# Mutating a minibinder at its interface with a cytosolic protein

The target was a cytosolic protein, or possibly one domain of it.

Target sequence: MAKRINNQSIVGDILNQIIKTNKLESGLNQVSVIDAWKNLMGNGVNNYTRSVSLRNNILYVELTSSVLREELSYGKDKIIKMINEELGKEVVKDVVLR

Starting binder sequence: SLSPEEQKVASDMTGILRDTVQYKLAQGKDPVEVRELGERASRLIEDFVENANLKAKKEAVEILRYLILN

Predicted complex (target, then binder):
């Protein structure tokens, strides 16, 4: 009964909780993606990885080797698949190598 | 015979290959394949460095990509 009587207040609370949950989830996804990159790519790649970040479901990876950057660009779809499988959800939609 | 830029590429390919092979062997996944591909890539990199063989370079980077992603 209280739920149906005050629907506007309940909707406002639900919207605020959704926003808070999305901000927390976004921050946790960034940490999880960075860890997934480190675990999946190995020392051969990680020794040439300057930074890893996630923004708007795009994985940004800064690489210090031009040959590594070029070769991984041909494997972007595989990288997306590997990371999302490691996380158990579709967090990454695209990869930008810079 | 290699330009400074090509020498950097060869040096990076060598380091990436060594570290990737070591990592894959430590995981124990397909150790015969990893050793064979690593040896083949190493010979191709040597051919690139010694003879400026661009076909050898291309094949070596394809092996590197396979080892990294599999």
């Amino acid at each position: 009964m209280a739920k149906r009587i005050n629907n506007q207040s309940i909707v406002g609370d639900i919207l605020n909780q959704i926003i808070k949950t999305n901000k927390l989830e976004s921050g946790l996804n960034q940490v999880s993606v960075i860890d997934a990159w480190k675990n999946l790519m190995g020392n051969g790649v990680n020794n040439y990885t300057r930074s890893v970040s996630l923004r708007n479901n795009i994985l940004y990876v800064e690489l210090t080797s031009s040959v590594l950057r070029e070769e991984l660009s041909y494997g972007k779809d595989k990288i997306i698949k590997m990371i999302n499988e490691e996380l158990g959800k579709e967090v990454v939609k695209d990869v930008v190598l810079r | 015979s290699l330009s400074p830029e090509e020498q950097k590429v060869a040096s990076d390919m060598t380091g990436i290959l060594r570290d990737t092979v070591q990592y894959k062997l430590a995981q124990g996944k397909d150790p015969v394949e990893v050793r064979e591909l690593g040896e083949r890539a190493s010979r191709l990199i040597e051919d690139f460095v010694e003879n400026a063989n661009l076909k050898a370079k291309k094949e070596a980077v394809e092996i590197l990509r396979y080892l990294i992603l599999n």

All structures and binding changes here came from a model's prediction for each variant, and none was measured.

## The contacts near target Y48 and K78

Step 1 made the mutations I16Y/L69M in the starting binder. I16, on the binder's helix 1, had rested against target Y48 and L68, while L69, on helix 3, had met target K78 and M82. Under this pair, the predicted interface became weaker. The model could not place the variant reliably, so its new contacts were unknown. Tyrosine may have been too bulky for the space isoleucine filled, but the flexible methionine could also have contributed.

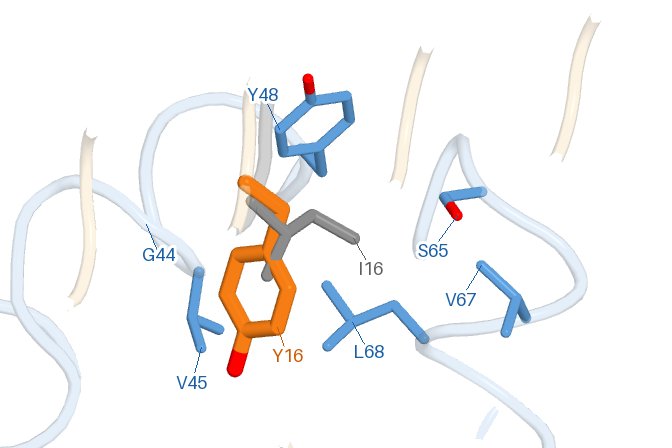
I16Y overlaid on the earlier pose near target Y48 and L68, with the old side chain gray, the new one orange and target residues blue. Here and below, any dashes link polar atoms that lie close in one sampled model; some don't hold up in repeat predictions, and the text doesn't count them.

Step 2 tried I16V/Y23E, again on the starting design. Besides shortening the side chain facing target Y48 and L68, it replaced a tyrosine that lay against target G42 and hydrogen-bonded to the backbone of target N39. In the prediction, the pair seemed to hurt binding. No dependable pose emerged, and since both mutations removed nonpolar surface, either might have loosened the fit.

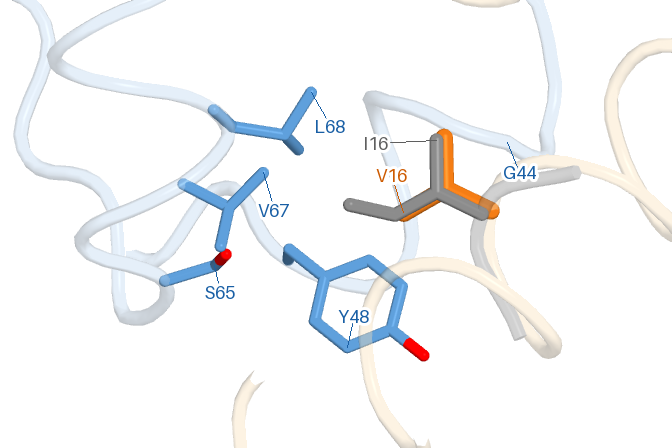
I16V beside target Y48, V67 and L68.

Step 3 changed two neighbors on helix 3 with I68Y/L69N. I68 had touched target V45, and L69 had touched target K78 and M82. The binder was predicted to bind worse, and its position on the target was uncertain. A small, polar asparagine would plausibly cover this nonpolar patch less well than leucine, although crowding by the tyrosine was also possible.

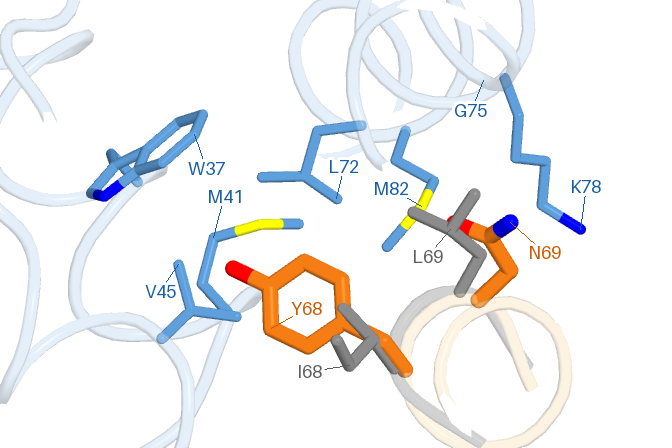
I68Y/L69N overlaid on the earlier pose, with target V45, K78 and M82.

Step 4 made I16V alone, trimming one carbon from the side chain that met target Y48 and L68. The modelled interface was likely worse than that of the running best, still the starting design. There was no reliable pose to inspect, but this time the loss belonged to a single mutation. Valine keeps isoleucine's branching and nonpolar character, which suggested that the extra reach mattered.

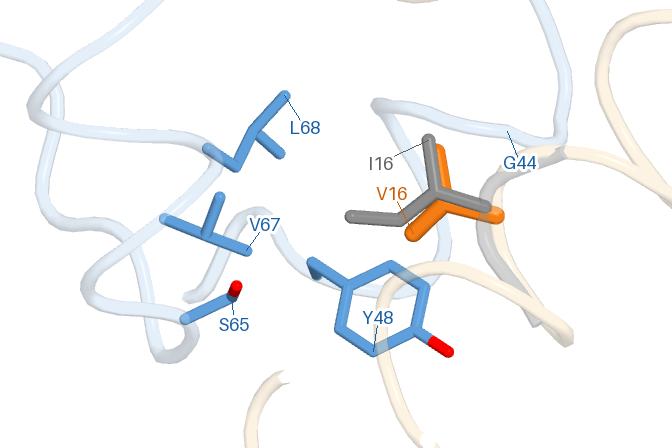
I16V overlaid on the earlier pose, near target Y48 and L68.

Step 5 introduced L69F, putting an aromatic ring in place of the leucine that touched target K78 and M82. Under L69F, the predicted interface became far stronger, and this variant became the running best. F69 lay against target L72, G75, K78 and I79, and made a backbone hydrogen bond with K78. Because glycine has no side chain, G75 probably left a hollow on the target helix that the broad ring filled better than leucine had.

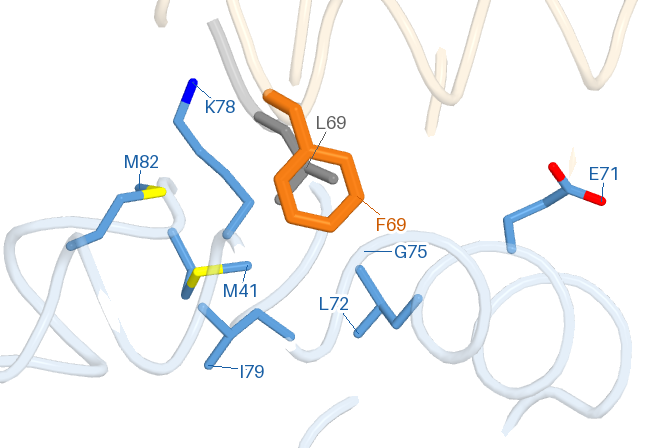
L69F among target L72, G75, K78, I79 and M82.

## The surface from target N43 to I79

Step 6 added D19K/V61I to the design carrying F69. Binder D19 had touched target N43 and hydrogen-bonded to target N47, while binder V61 had leaned on target E71. The pair seemed to hurt predicted binding badly, and the model settled on no trustworthy arrangement. Lysine is longer than aspartate, opposite in charge and unable to accept a hydrogen bond with its side chain. That made it a reasonable suspect, though its effect could not be separated from that of V61I.

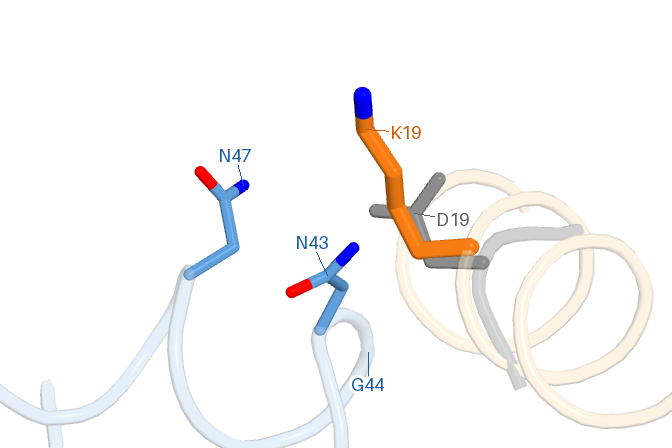
D19K with target N43, G44 and N47.

Step 7 tested I16N/F69I, altering both the contact with target Y48 and L68 and the ring that sat over target G75. The computed result was much poorer binding, without a reliable pose. Asparagine put a polar group at a nonpolar contact, and isoleucine lacked the ring's flat surface, so the binder may have lost its hold in two places at once.

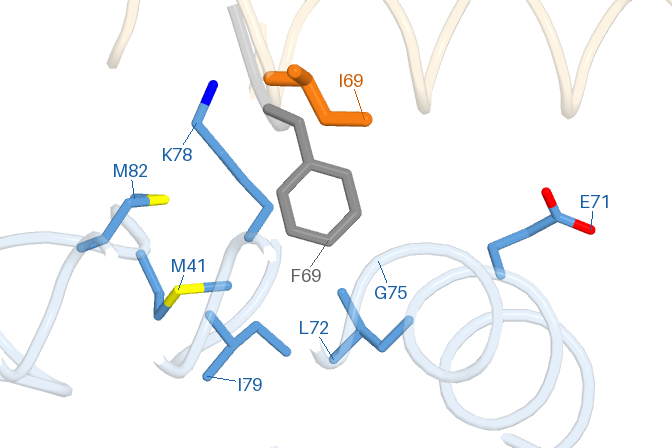
F69I overlaid on the earlier pose, near target L72, G75 and I79.

Step 8 made D19P/R65K. D19 had engaged target N43 and N47, and R65 had formed a salt bridge with target E71 while lying along target Y74. The predicted interface fell far below that of the running best. P19 touched target N43 and G44 but made no hydrogen bond to N47, and K65 kept the Y74 contact without the salt bridge. Binder L64 also took over from V61 against target E71. Losing two polar links was a likely cause, and keeping the positive charge at position 65 had not been enough to preserve its pairing in this variant.

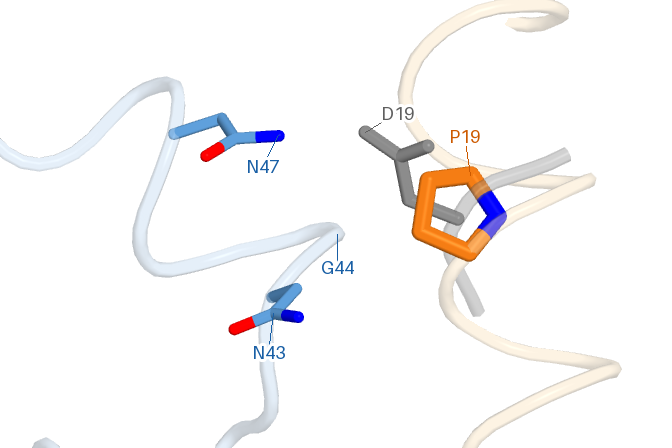
D19P beside target N43, G44 and N47.

Step 9 combined V9I/F69L, enlarging a valine that touched target V67 and returning the ring near target G75 to leucine. Under these mutations, the modelled interface became much weaker. I9 still met V67, and binder R65 gained packing against target E71, but L69 held on only to target K78. Since step 5 had isolated the difference between leucine and phenylalanine, removal of the ring probably explained much of the drop.

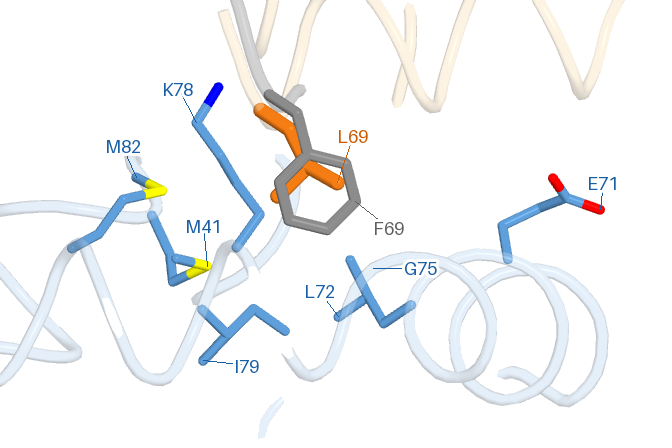
F69L with target L72, G75, K78 and I79.

Step 10 repeated I16V, now with F69 present, shortening the same contact with target Y48 and L68. The mutation appeared to damage predicted binding severely, and the binder could not be placed with confidence. The ring on helix 3 apparently could not make up for a smaller side chain on helix 1.

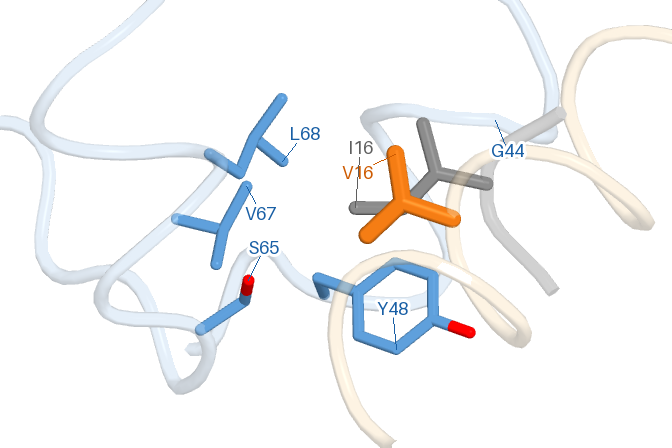
I16V near target Y48, S65 and L68.

## Around target S65, E71 and G44

Step 11 applied D12N/V61F. Binder D12 had rested against target S65 and hydrogen-bonded to it, and V61 had touched target E71. The variant was expected to bind far worse, and its contacts could not be read reliably. A neutral amide may have been a poorer partner for the serine hydroxyl than a carboxylate, or phenylalanine may have been too large at position 61.

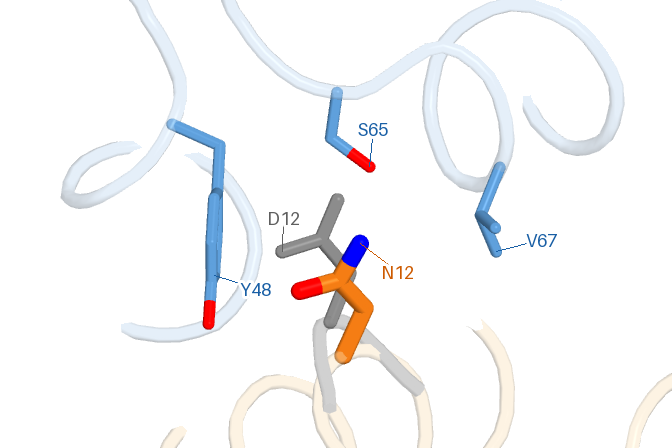
D12N with target Y48, S65 and V67.

Step 12 used I16H/R65M, replacing the isoleucine against target Y48 and L68 and the arginine that met target E71 and Y74. The computed interface was likely far worse than that of the running best, and no convincing pose was found. Methionine cannot form a salt bridge, and histidine is flatter and more polar than isoleucine, so both mutations offered plausible reasons.

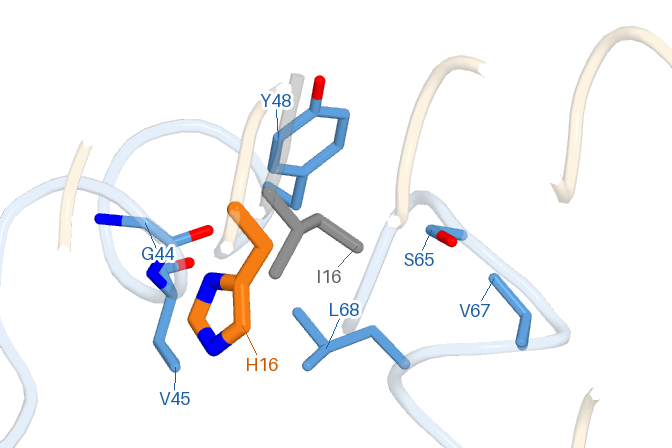
I16H overlaid on the earlier pose, near target V45, Y48 and L68.

Step 13 made T20Y/V61K. Binder T20 had only grazed target G44, while V61 had sat against target E71. Under this pair, the predicted interface became far weaker, leaving the binder's placement unresolved. Tyrosine may have lacked room so near the target backbone. Any attraction between the new lysine and E71 was evidently too little to carry the variant.

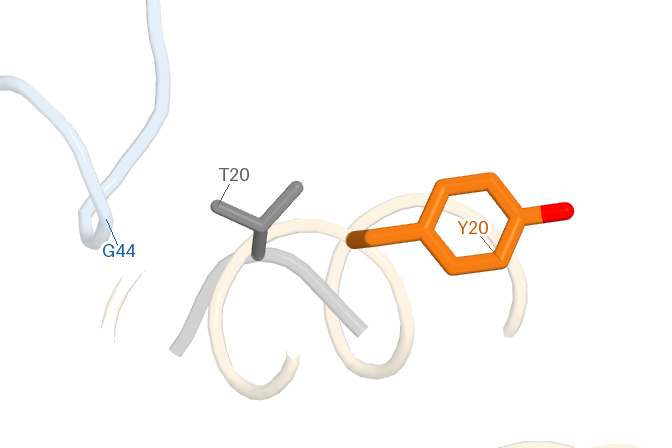
T20Y overlaid on the earlier pose beside target G44.

Step 14 tried K8L/V61L. Binder K8 had made only glancing contact with target T64, and V61 had again been next to target E71. The pair seemed to help predicted binding, and both mutations joined F69 in the running best. L61 still touched E71, whereas L8 had no consistent partner on the target. Binder D12 lost its packing against target S65, and F69 lost the backbone hydrogen bond with target K78. These contacts did not explain the gain. Leucine favors helices more than valine does and might have steadied helix 3, but neither mutation was tested alone.

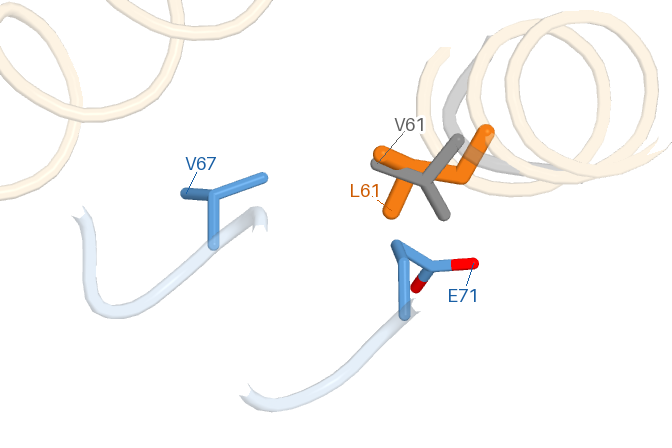
V61L next to target V67 and E71.

## Helix 1 along target N39 to Y48

Step 15 introduced I16T into this new running best, at the contact with target Y48 and L68. The mutation was predicted to make the binder bind far worse. T16 still reached both residues, and binder D12 gained a contact with target V67, so merely touching the same partners was not sufficient. Threonine is smaller and more polar than isoleucine. Taken with the other variants at position 16, this suggested a need for a closely fitted nonpolar side chain.

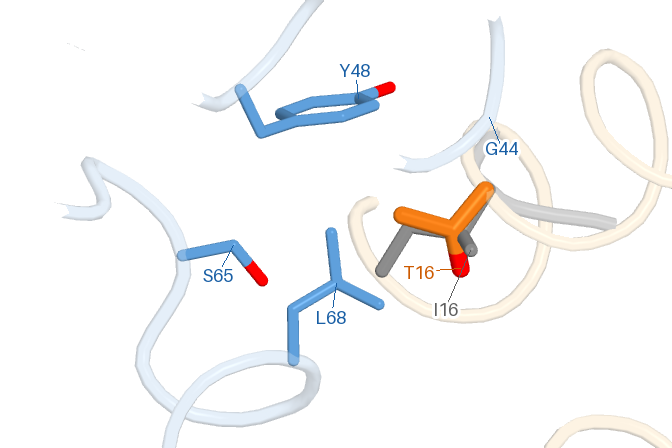
I16T with target G44, Y48, S65 and L68.

Step 16 made D19T alone, replacing the aspartate that touched target N43 and hydrogen-bonded to target N47. The modelled interface ranked far below that of the running best. T19 kept the N43 contact but hydrogen-bonded to the backbone of target G44 instead of to N47. One hydrogen bond seemingly could not stand in for another, and a preference for the aspartate link to N47 also fitted the lysine and proline variants.

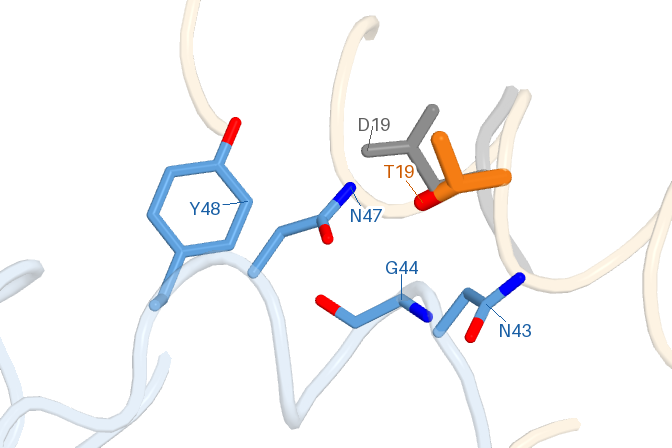
D19T among target N43, G44, N47 and Y48.

Step 17 placed two aspartates on helix 1 with V9D/Y23D. V9 had touched target V67, and Y23 had lain against target G42 while hydrogen-bonding to the backbone of target N39. Under V9D/Y23D, the predicted interface became stronger, and both mutations were kept. D9 still met V67, and binder D12 regained its packing against target S65. D23 touched target G42 and N43 and hydrogen-bonded to the backbone of N43 and G44. Those two residues begin a target helix, where exposed backbone NH groups suit a short, negatively charged side chain. Such helix capping was a plausible source of the gain, although a contribution from D9 could not be excluded.

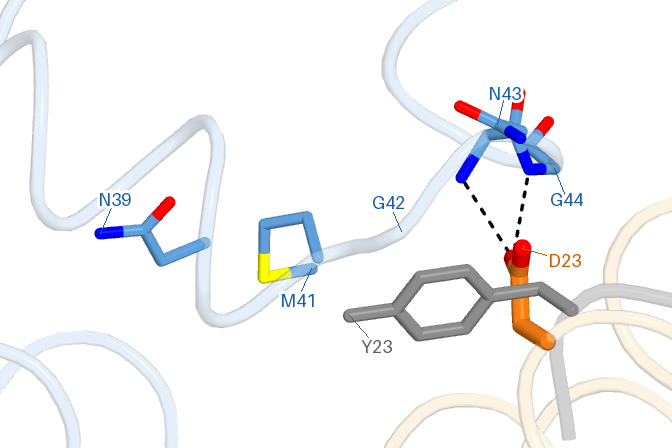
Y23D near target N39, G42, N43 and G44.

## The whole interface

The best design overall came from step 17. It carried K8L/V9D/Y23D/V61L/L69F, had a confidently modelled interface and was predicted to bind far better than the starting design.

Final binder sequence: SLSPEEQLDASDMTGILRDTVQDKLAQGKDPVEVRELGERASRLIEDFVENANLKAKKEALEILRYLIFN

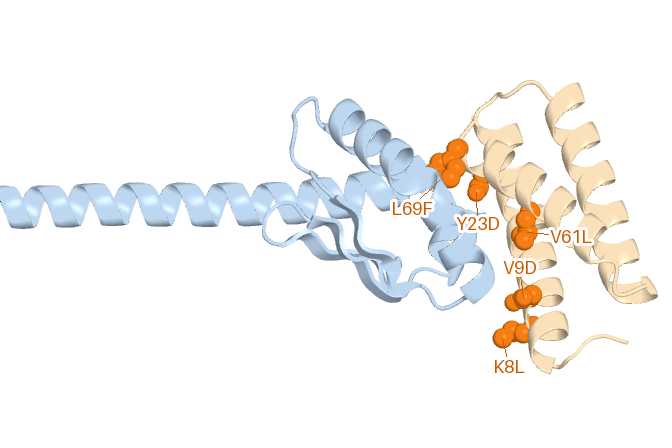
The final complex, with the target pale blue, the binder pale orange and side chains that differ from the start shown as orange spheres.

The predictions most clearly favored three binder side chains: phenylalanine at 69 against target L72, G75, K78 and I79, isoleucine at 16 against target Y48 and L68, and aspartate at 19 bonded to target N47. Each was supported by a single-mutation comparison.

With less certainty, because the evidence came from paired mutations, they favored aspartate at 12 for target S65, aspartate at 23 for the backbone of target N43 and G44, arginine at 65 for target E71 and Y74, and leucine at 61, which touched target V67 and E71 in the final complex. Binder D9 and M13 against target V67, and binder I68 against target V45, completed the interface, though their individual needs were not established.

The changes to avoid, by these predictions, were a smaller or more polar residue at 16, loss of the aspartate at 19 and loss of the ring at 69. Pairs that put a large aromatic residue at 16, 20, 61 or 68, or that gave up the arginine at 65, also fared poorly.